Interviewer: What is the target?

Designer: It is a DUF1871 domain-containing protein from Bacteroidota, or possibly one domain of it. The site is largely helical, with adjoining loops, and mixes acidic side chains with aromatic and aliphatic ones.

Interviewer: The target sequence is: MNEELIEKVKQILTEWNPLGDYASEVEDLNNYETEAIDILFYLNKKSSVERINKVMVEIVSDAFGLLDDFEDTLQYAEKIKKSLNE

The starting binder, a nanobody, is: QVQLVESGGGSVQAGGSLRLSCAASGTTSGIRTVGWFRQAPGKEREGVAALFIRFGSTYYADSVKGRFTVSLDNAKNTVYLQMNSLKPEDTALYYCAARVLVPVSPDLERTIEYWGQGTQVTVSA

How should I read the comparisons?

Designer: All structures and binding changes are computational predictions, not measurements. Each candidate is built from, and compared with, the reference, the leading design at that point. Substitutions are always in the binder, and numbering runs sequentially along each chain, without an antibody scheme.

Interviewer: The first candidate combines R32→F, F55→M, S105→D and T111→S. What do the original residues touch?

Designer: On the target, R32 meets D62, F55 lies against E58, D62 and D68, S105 grazes E25, and T111 hydrogen-bonds to A63. The candidate scores far below the reference. The model cannot place it reliably, and no single substitution can be blamed.

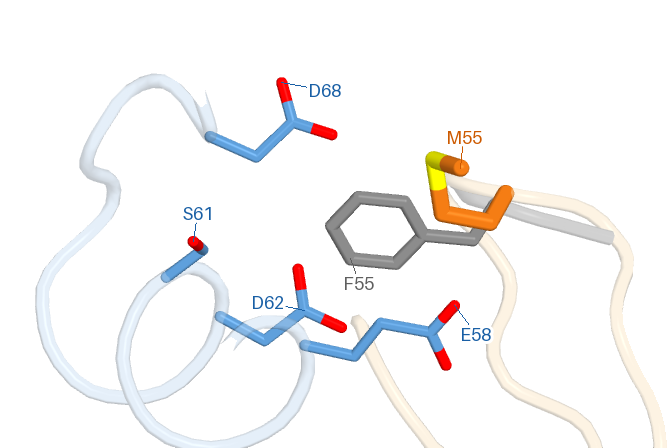
Binder F55→M, overlaid on the earlier pose beside target E58, S61, D62 and D68, with the old side chain gray, the new one orange and target residues blue. These views use one predicted model apiece and draw its polar contacts as dashes; only those that persist from model to model count as bonds in the text.

Interviewer: What about T111→R alone?

Designer: This CDR3 threonine sits against target A63 and bonds to its backbone. With arginine, the binder is far less likely to bind, by the model. No dependable pose emerges; a long side chain probably cannot fit where the two backbones come so close.

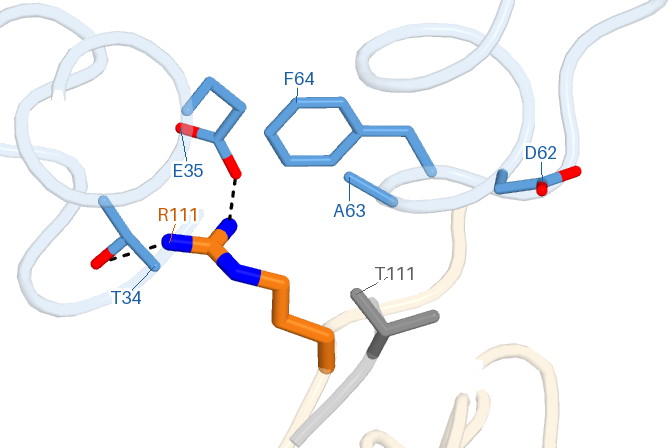
T111→R beside target T34, E35, D62, A63 and F64.

Interviewer: And R32→K, F55→L, R99→L and L108→I together?

Designer: R32 and F55 both meet target D62, R99 forms a salt bridge with target D38, and L108 rests on target E25 and V26. The candidate ranks much lower, and its placement is uncertain. Removing the charge facing D38 may contribute, but that is not isolated here.

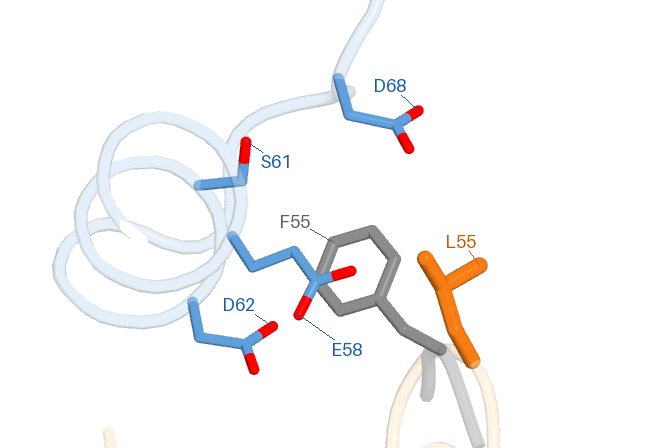
F55→L, overlaid on the earlier pose, with target E58, S61, D62 and D68.

Interviewer: What does T33→R do?

Designer: T33, in CDR1, only brushes target Y42 and D62. The modelled interface improves, and this becomes the reference. Arginine forms a salt bridge with target D38 and lies against Y42, so its length and positive charge seem to exploit a surface that threonine hardly reaches.

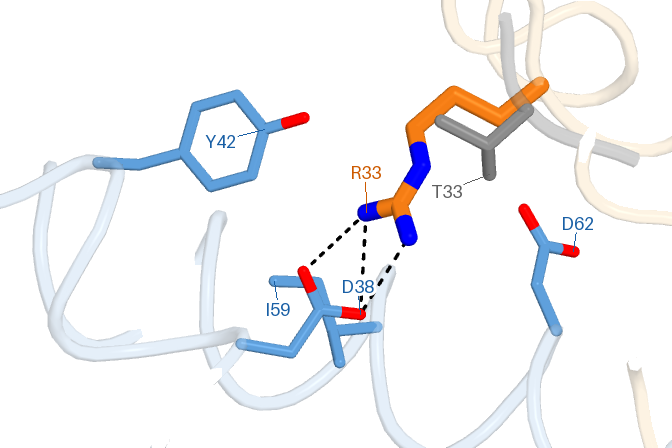
T33→R with target D38, Y42, I59 and D62.

Interviewer: How about reversing a charge with E109→R?

Designer: E109, in CDR3, has only glancing contact with target A63 and F64. The candidate scores above the reference and replaces it. R109 hydrogen-bonds to the backbone of target G65, and binder R54 gains a bond to target S61, though binder S105 loses one to target E25. Arginine can donate to a backbone carbonyl, and probably suits this acidic target better than glutamate.

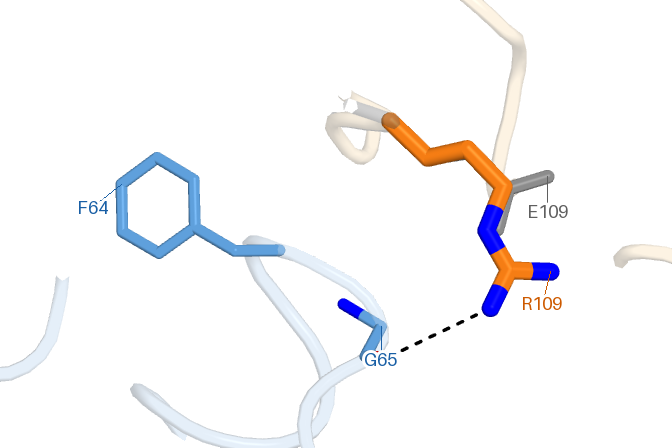
E109→R next to target F64 and G65.

Interviewer: What happens with Y59→N?

Designer: This CDR2 tyrosine lies against target Y42, R51 and V55 and hydrogen-bonds to E58. The substitution is predicted to destabilize the complex severely. The model finds no convincing arrangement, perhaps because asparagine is polar but lacks the ring's reach and surface.

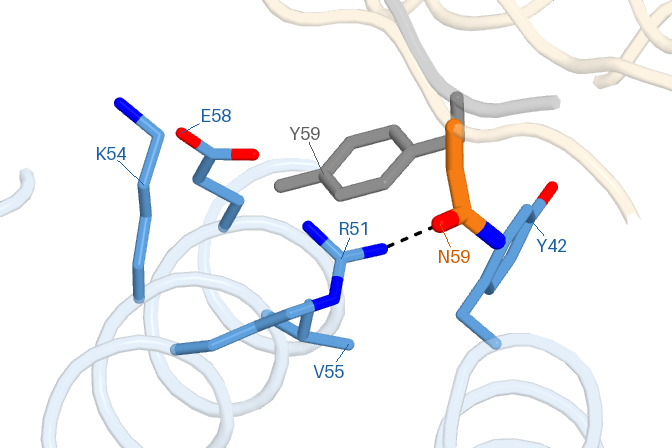
Y59→N with target Y42, R51, K54, V55 and E58.

Interviewer: And swapping isomers, L101→I?

Designer: L101, in CDR3, nestles against target F64 and G65. The modelled interface deteriorates sharply. Isoleucine only skims target D62 and G65, and binder R109 loses its bond to G65, although binder S57 gains one to target K54. Branching nearer the backbone apparently gives the wrong shape to reach F64.

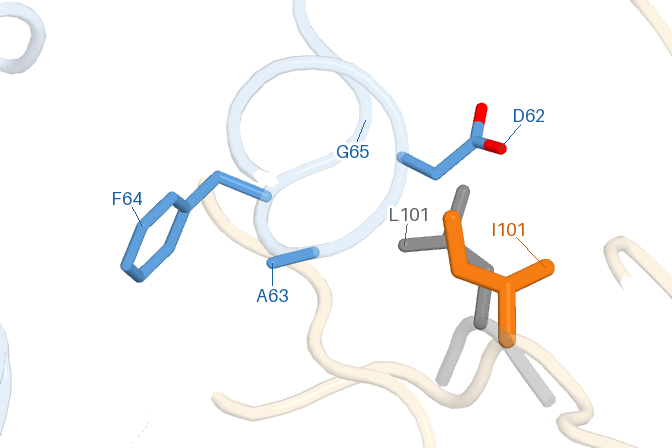
L101→I with target D62, A63, F64 and G65.

Interviewer: Take R99→K, D107→N, L108→T and I112→T, all in CDR3.

Designer: R99 pairs with target D38, D107 now just grazes target Y22, L108 contacts target E25 and V26, and I112 has no persistent partner. Together they are predicted to stabilize the complex, and all are carried forward.

K99 keeps the salt bridge. N107 lies against target Y22 and E25 and hydrogen-bonds to E25, T108 touches Y22, E25 and V26, and T112 still has no lasting contact. Binder S105 regains its bond to E25. Removing a negative charge near E25 plausibly helps, but the credit belongs to the group.

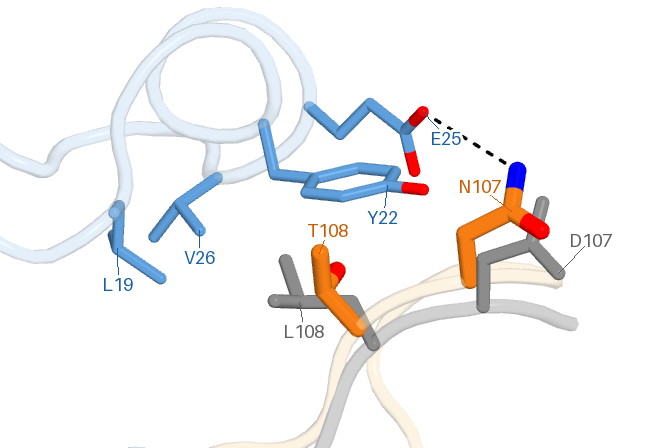
L108→T and D107→N with target L19, Y22, E25 and V26.

Interviewer: What about their neighbour, R110→N?

Designer: R110 rests on target V26 and F64 and forms a salt bridge with E35. The candidate falls far below the reference. Asparagine contacts target A63, F64 and G65 instead, and the pose shifts. Some contacts appear elsewhere, but binder R54 and S57 lose bonds to target L66 and E58. The arginine's link to E35 probably helps hold the whole binder in register.

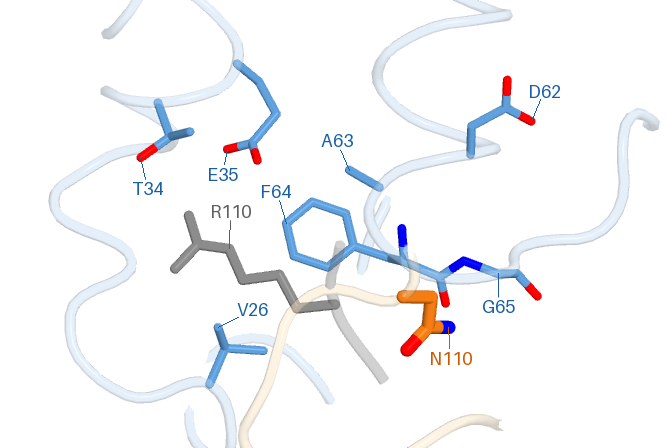
R110→N with target V26, T34, E35, D62, A63, F64 and G65.

Interviewer: How does F55→L fare by itself?

Designer: The CDR2 phenylalanine spans target E58, D62 and D68. Leucine ranks lower. It retains only E58, while binder R54 trades its bond to the backbone of target L66 for a salt bridge with D68. Binder F37 also loses target F41. The broad ring seems to cover this patch in a way leucine cannot.

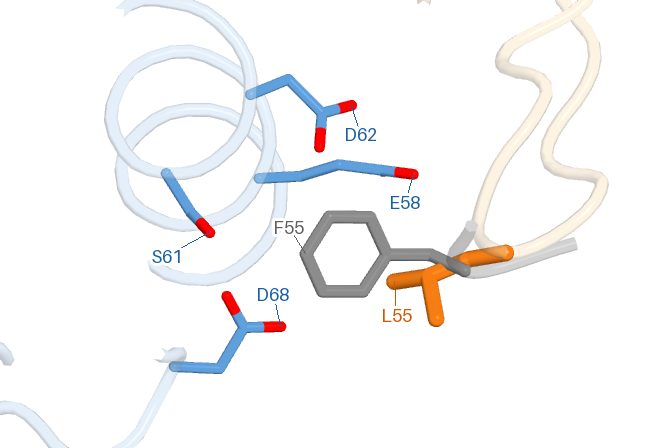
F55→L beside target E58, S61, D62 and D68.

Interviewer: And N107→G?

Designer: N107 contacts target Y22 and E25, with a hydrogen bond to the latter. By the model, the glycine version is less likely to bind. Its backbone bonds to Y22, but the contact with E25 disappears, as does binder S105's bond to it. The asparagine side chain probably helps secure this stretch of CDR3.

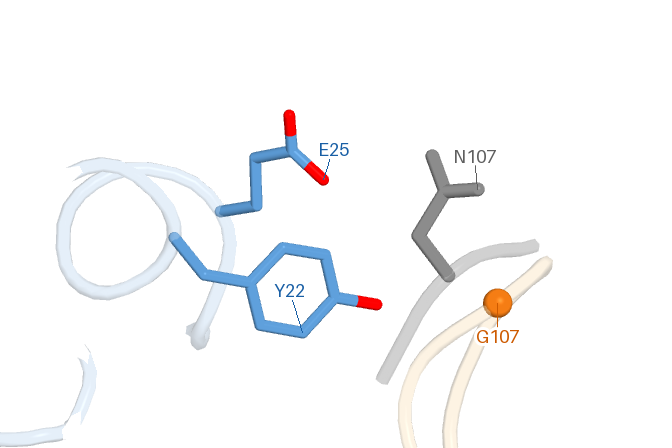
N107→G with target Y22 and E25.

Interviewer: What does adding a hydroxyl with F52→Y do?

Designer: F52, in CDR2, sits among target Y42, E58 and I59. This candidate scores well below the reference, a large drop. Tyrosine keeps Y42 and I59 but exchanges E58 for D62. Binder R33 loses its salt bridge to target D38, and binder F37 loses target F41. I infer that the spot is closely fitted to phenylalanine, so even a hydroxyl disturbs the surroundings.

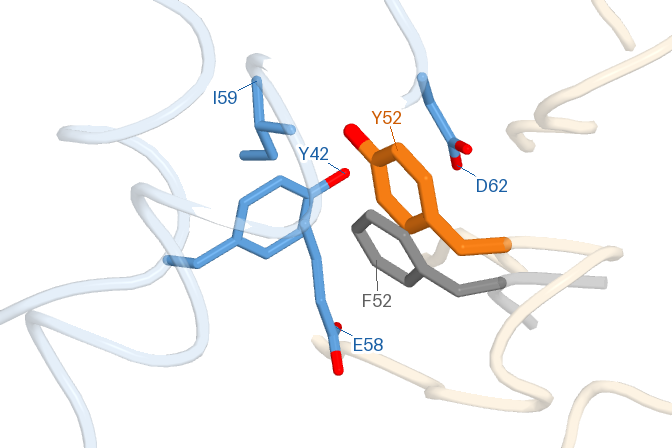
F52→Y among target Y42, E58, I59 and D62.

Interviewer: Consider F52→L, N107→D, T108→F and R109→F.

Designer: Besides F52's contacts, these involve N107 at target Y22 and E25, T108 at those residues and V26, and R109's bond to target G65. The modelled interface deteriorates greatly. L52 keeps only E58, D107 and F108 both lose E25, and F109 merely brushes target F64. The binder's own D62 bonds to target N44, but its K65 approaches the like-charged target R51. Any of several losses could be responsible.

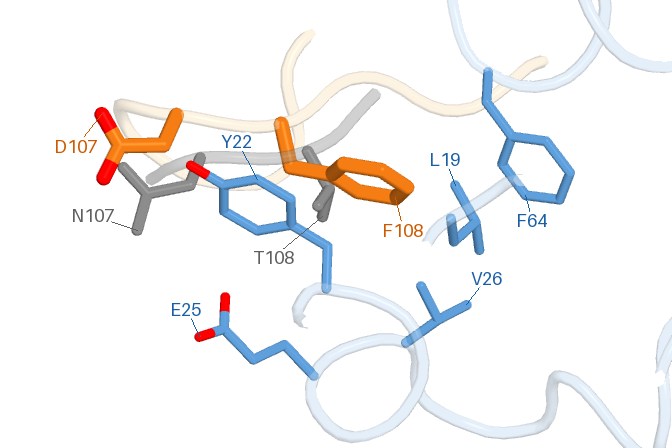
T108→F and N107→D with target L19, Y22, E25, V26 and F64.

Interviewer: What about Y59→L?

Designer: The tyrosine touches target Y42, R51 and V55 and bonds to E58. The candidate ranks far lower. Leucine holds on to Y42 and V55 but loses R51 and the hydrogen bond. Taken with the asparagine result, this suggests that neither a smaller hydrophobic group nor a smaller polar one replaces tyrosine.

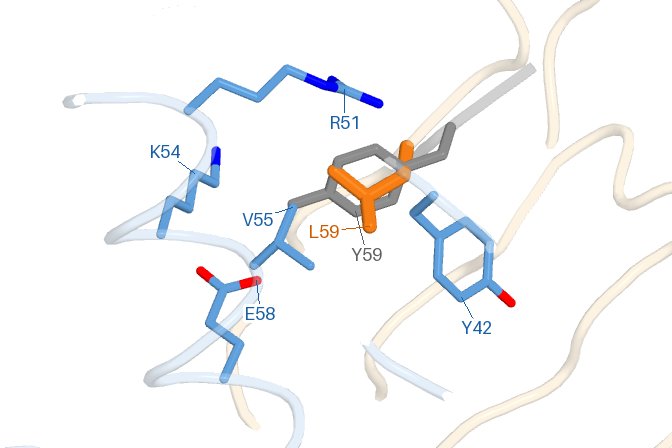
Y59→L with target Y42, R51, K54, V55 and E58.

Interviewer: And F55→R?

Designer: F55's partners, target E58, D62 and D68, are all acidic. Arginine scores below the reference. It touches E58 and forms a salt bridge with D68, but leaves D62. Binder R54 loses its bond to target L66, and binder Y59 loses target V55 and its bond to E58. As with leucine, the ring's shape seems to be missed, and complementary charge does not compensate.

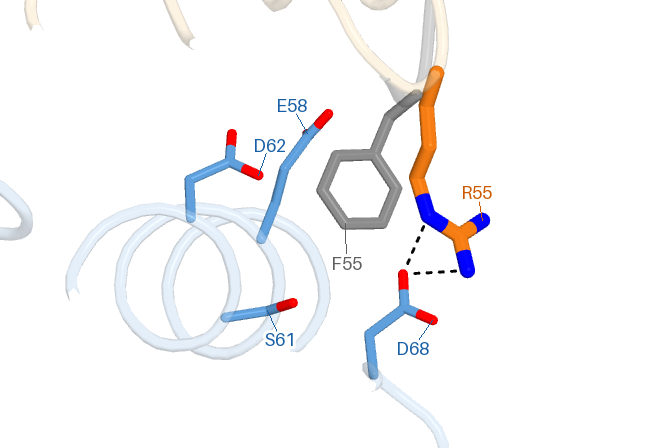
F55→R beside target E58, S61, D62 and D68.

Interviewer: How do F52→I, F55→D, S105→K and N107→D work out?

Designer: The phenylalanines cover the target around Y42, E58 and D62, while S105 and N107 hydrogen-bond to target E25. The model rates this candidate much less likely to bind and cannot settle on a pose. Losing both rings and placing aspartates near acidic residues are plausible causes, which cannot be separated here.

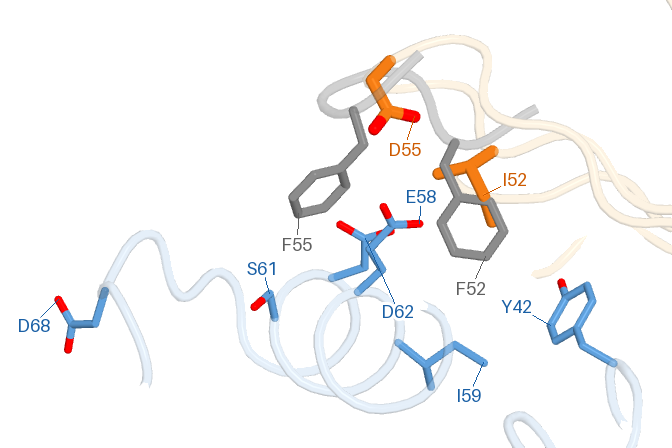
F52→I and F55→D with target Y42, E58, I59, S61, D62 and D68.

Interviewer: What does A50→L change?

Designer: A50, in CDR2, lies against target Y42. Leucine is predicted to destabilize the complex strongly. It still touches Y42, so the contacts do not explain the drop. Crowding is one possibility.

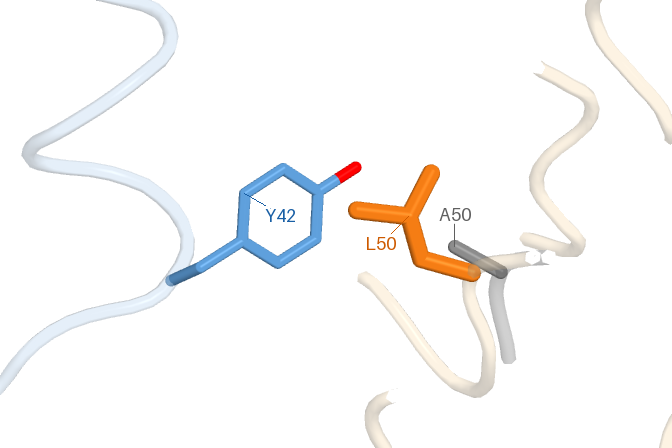
A50→L against target Y42.

Interviewer: What of R54→D, Y59→F, L101→V and R109→E?

Designer: R54 forms a salt bridge with target D62 and bonds to S61 and the L66 backbone. Y59 bonds to target E58, L101 rests on target F64 and G65, and R109 bonds to G65. The candidate ranks far beneath the reference. D54, V101 and E109 make only faint contacts, and F59 keeps target R51 and V55 but loses Y42 and the E58 bond. Reversing positive charges against an acidic target probably hurts, though no substitution is isolated.

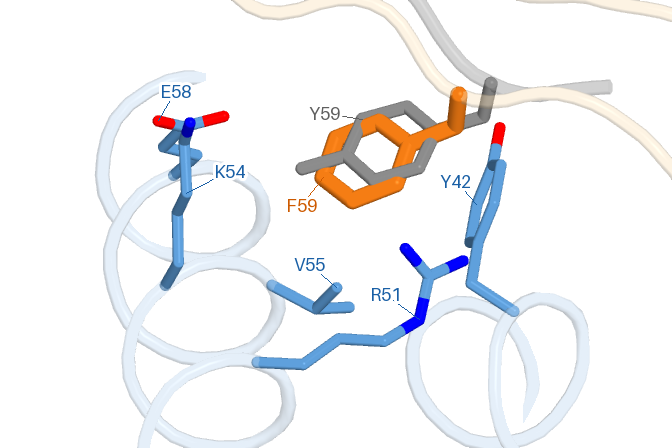
Y59→F with target Y42, R51, K54, V55 and E58.

Interviewer: And K99→S?

Designer: K99 forms a salt bridge with target D38. The modelled interface deteriorates steeply. Serine makes no sustained contact with the target. Since arginine and lysine both make the bridge, this position appears to need length and positive charge, even with binder R33 also engaging D38.

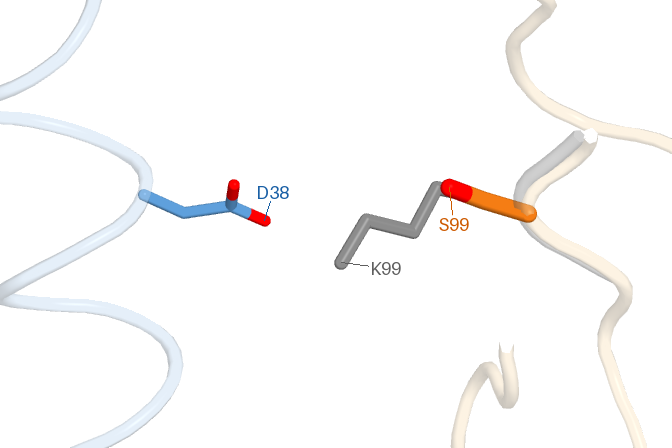
K99→S opposite target D38.

Interviewer: Which design comes out best overall?

Designer: The one carrying T33→R, R99→K, D107→N, L108→T, E109→R and I112→T. It scores far above the starting nanobody, and the model is confident in its interface.

Its sequence is: QVQLVESGGGSVQAGGSLRLSCAASGTTSGIRRVGWFRQAPGKEREGVAALFIRFGSTYYADSVKGRFTVSLDNAKNTVYLQMNSLKPEDTALYYCAAKVLVPVSPNTRRTTEYWGQGTQVTVSA

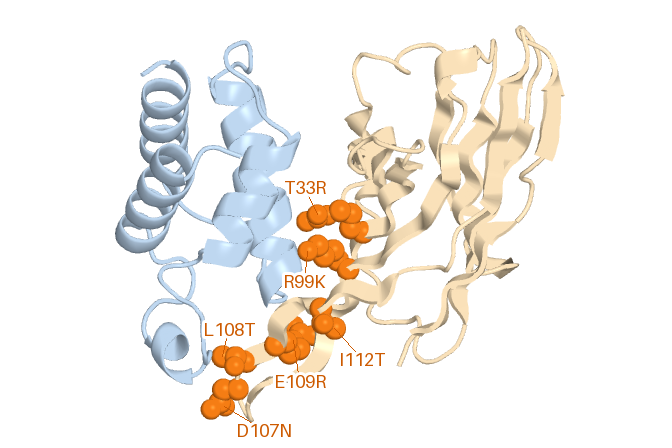
The whole final complex, with the target pale blue, the binder pale orange and side chains that differ from the start as orange spheres.

Interviewer: So what does this target want from a binder?

Designer: The predictions favor long, positive side chains at particular places: binder R33 and K99 at target D38, R110 at target E35, and R109 at the backbone of target G65. Binder R54 also pairs with target D62, though it is never changed alone.

They favor closely fitted aromatics in CDR2: F52 against target Y42 and I59, F55 across target E58, D62 and D68, and Y59 reaching target V55 and E58. Binder position 50 does best small, 101 as leucine against target F64, and 111 as threonine against target A63. Near target Y22 and E25, they favor neutral polar residues such as binder N107, with T108 supported only as part of a group.

The model argues against shortening the charged anchors, replacing those rings, adding bulk at binder 50 or 111, and probably placing acids against the target's acids. Even near matches such as F52→Y and L101→I carry large predicted costs, so shape appears to matter as much as charge.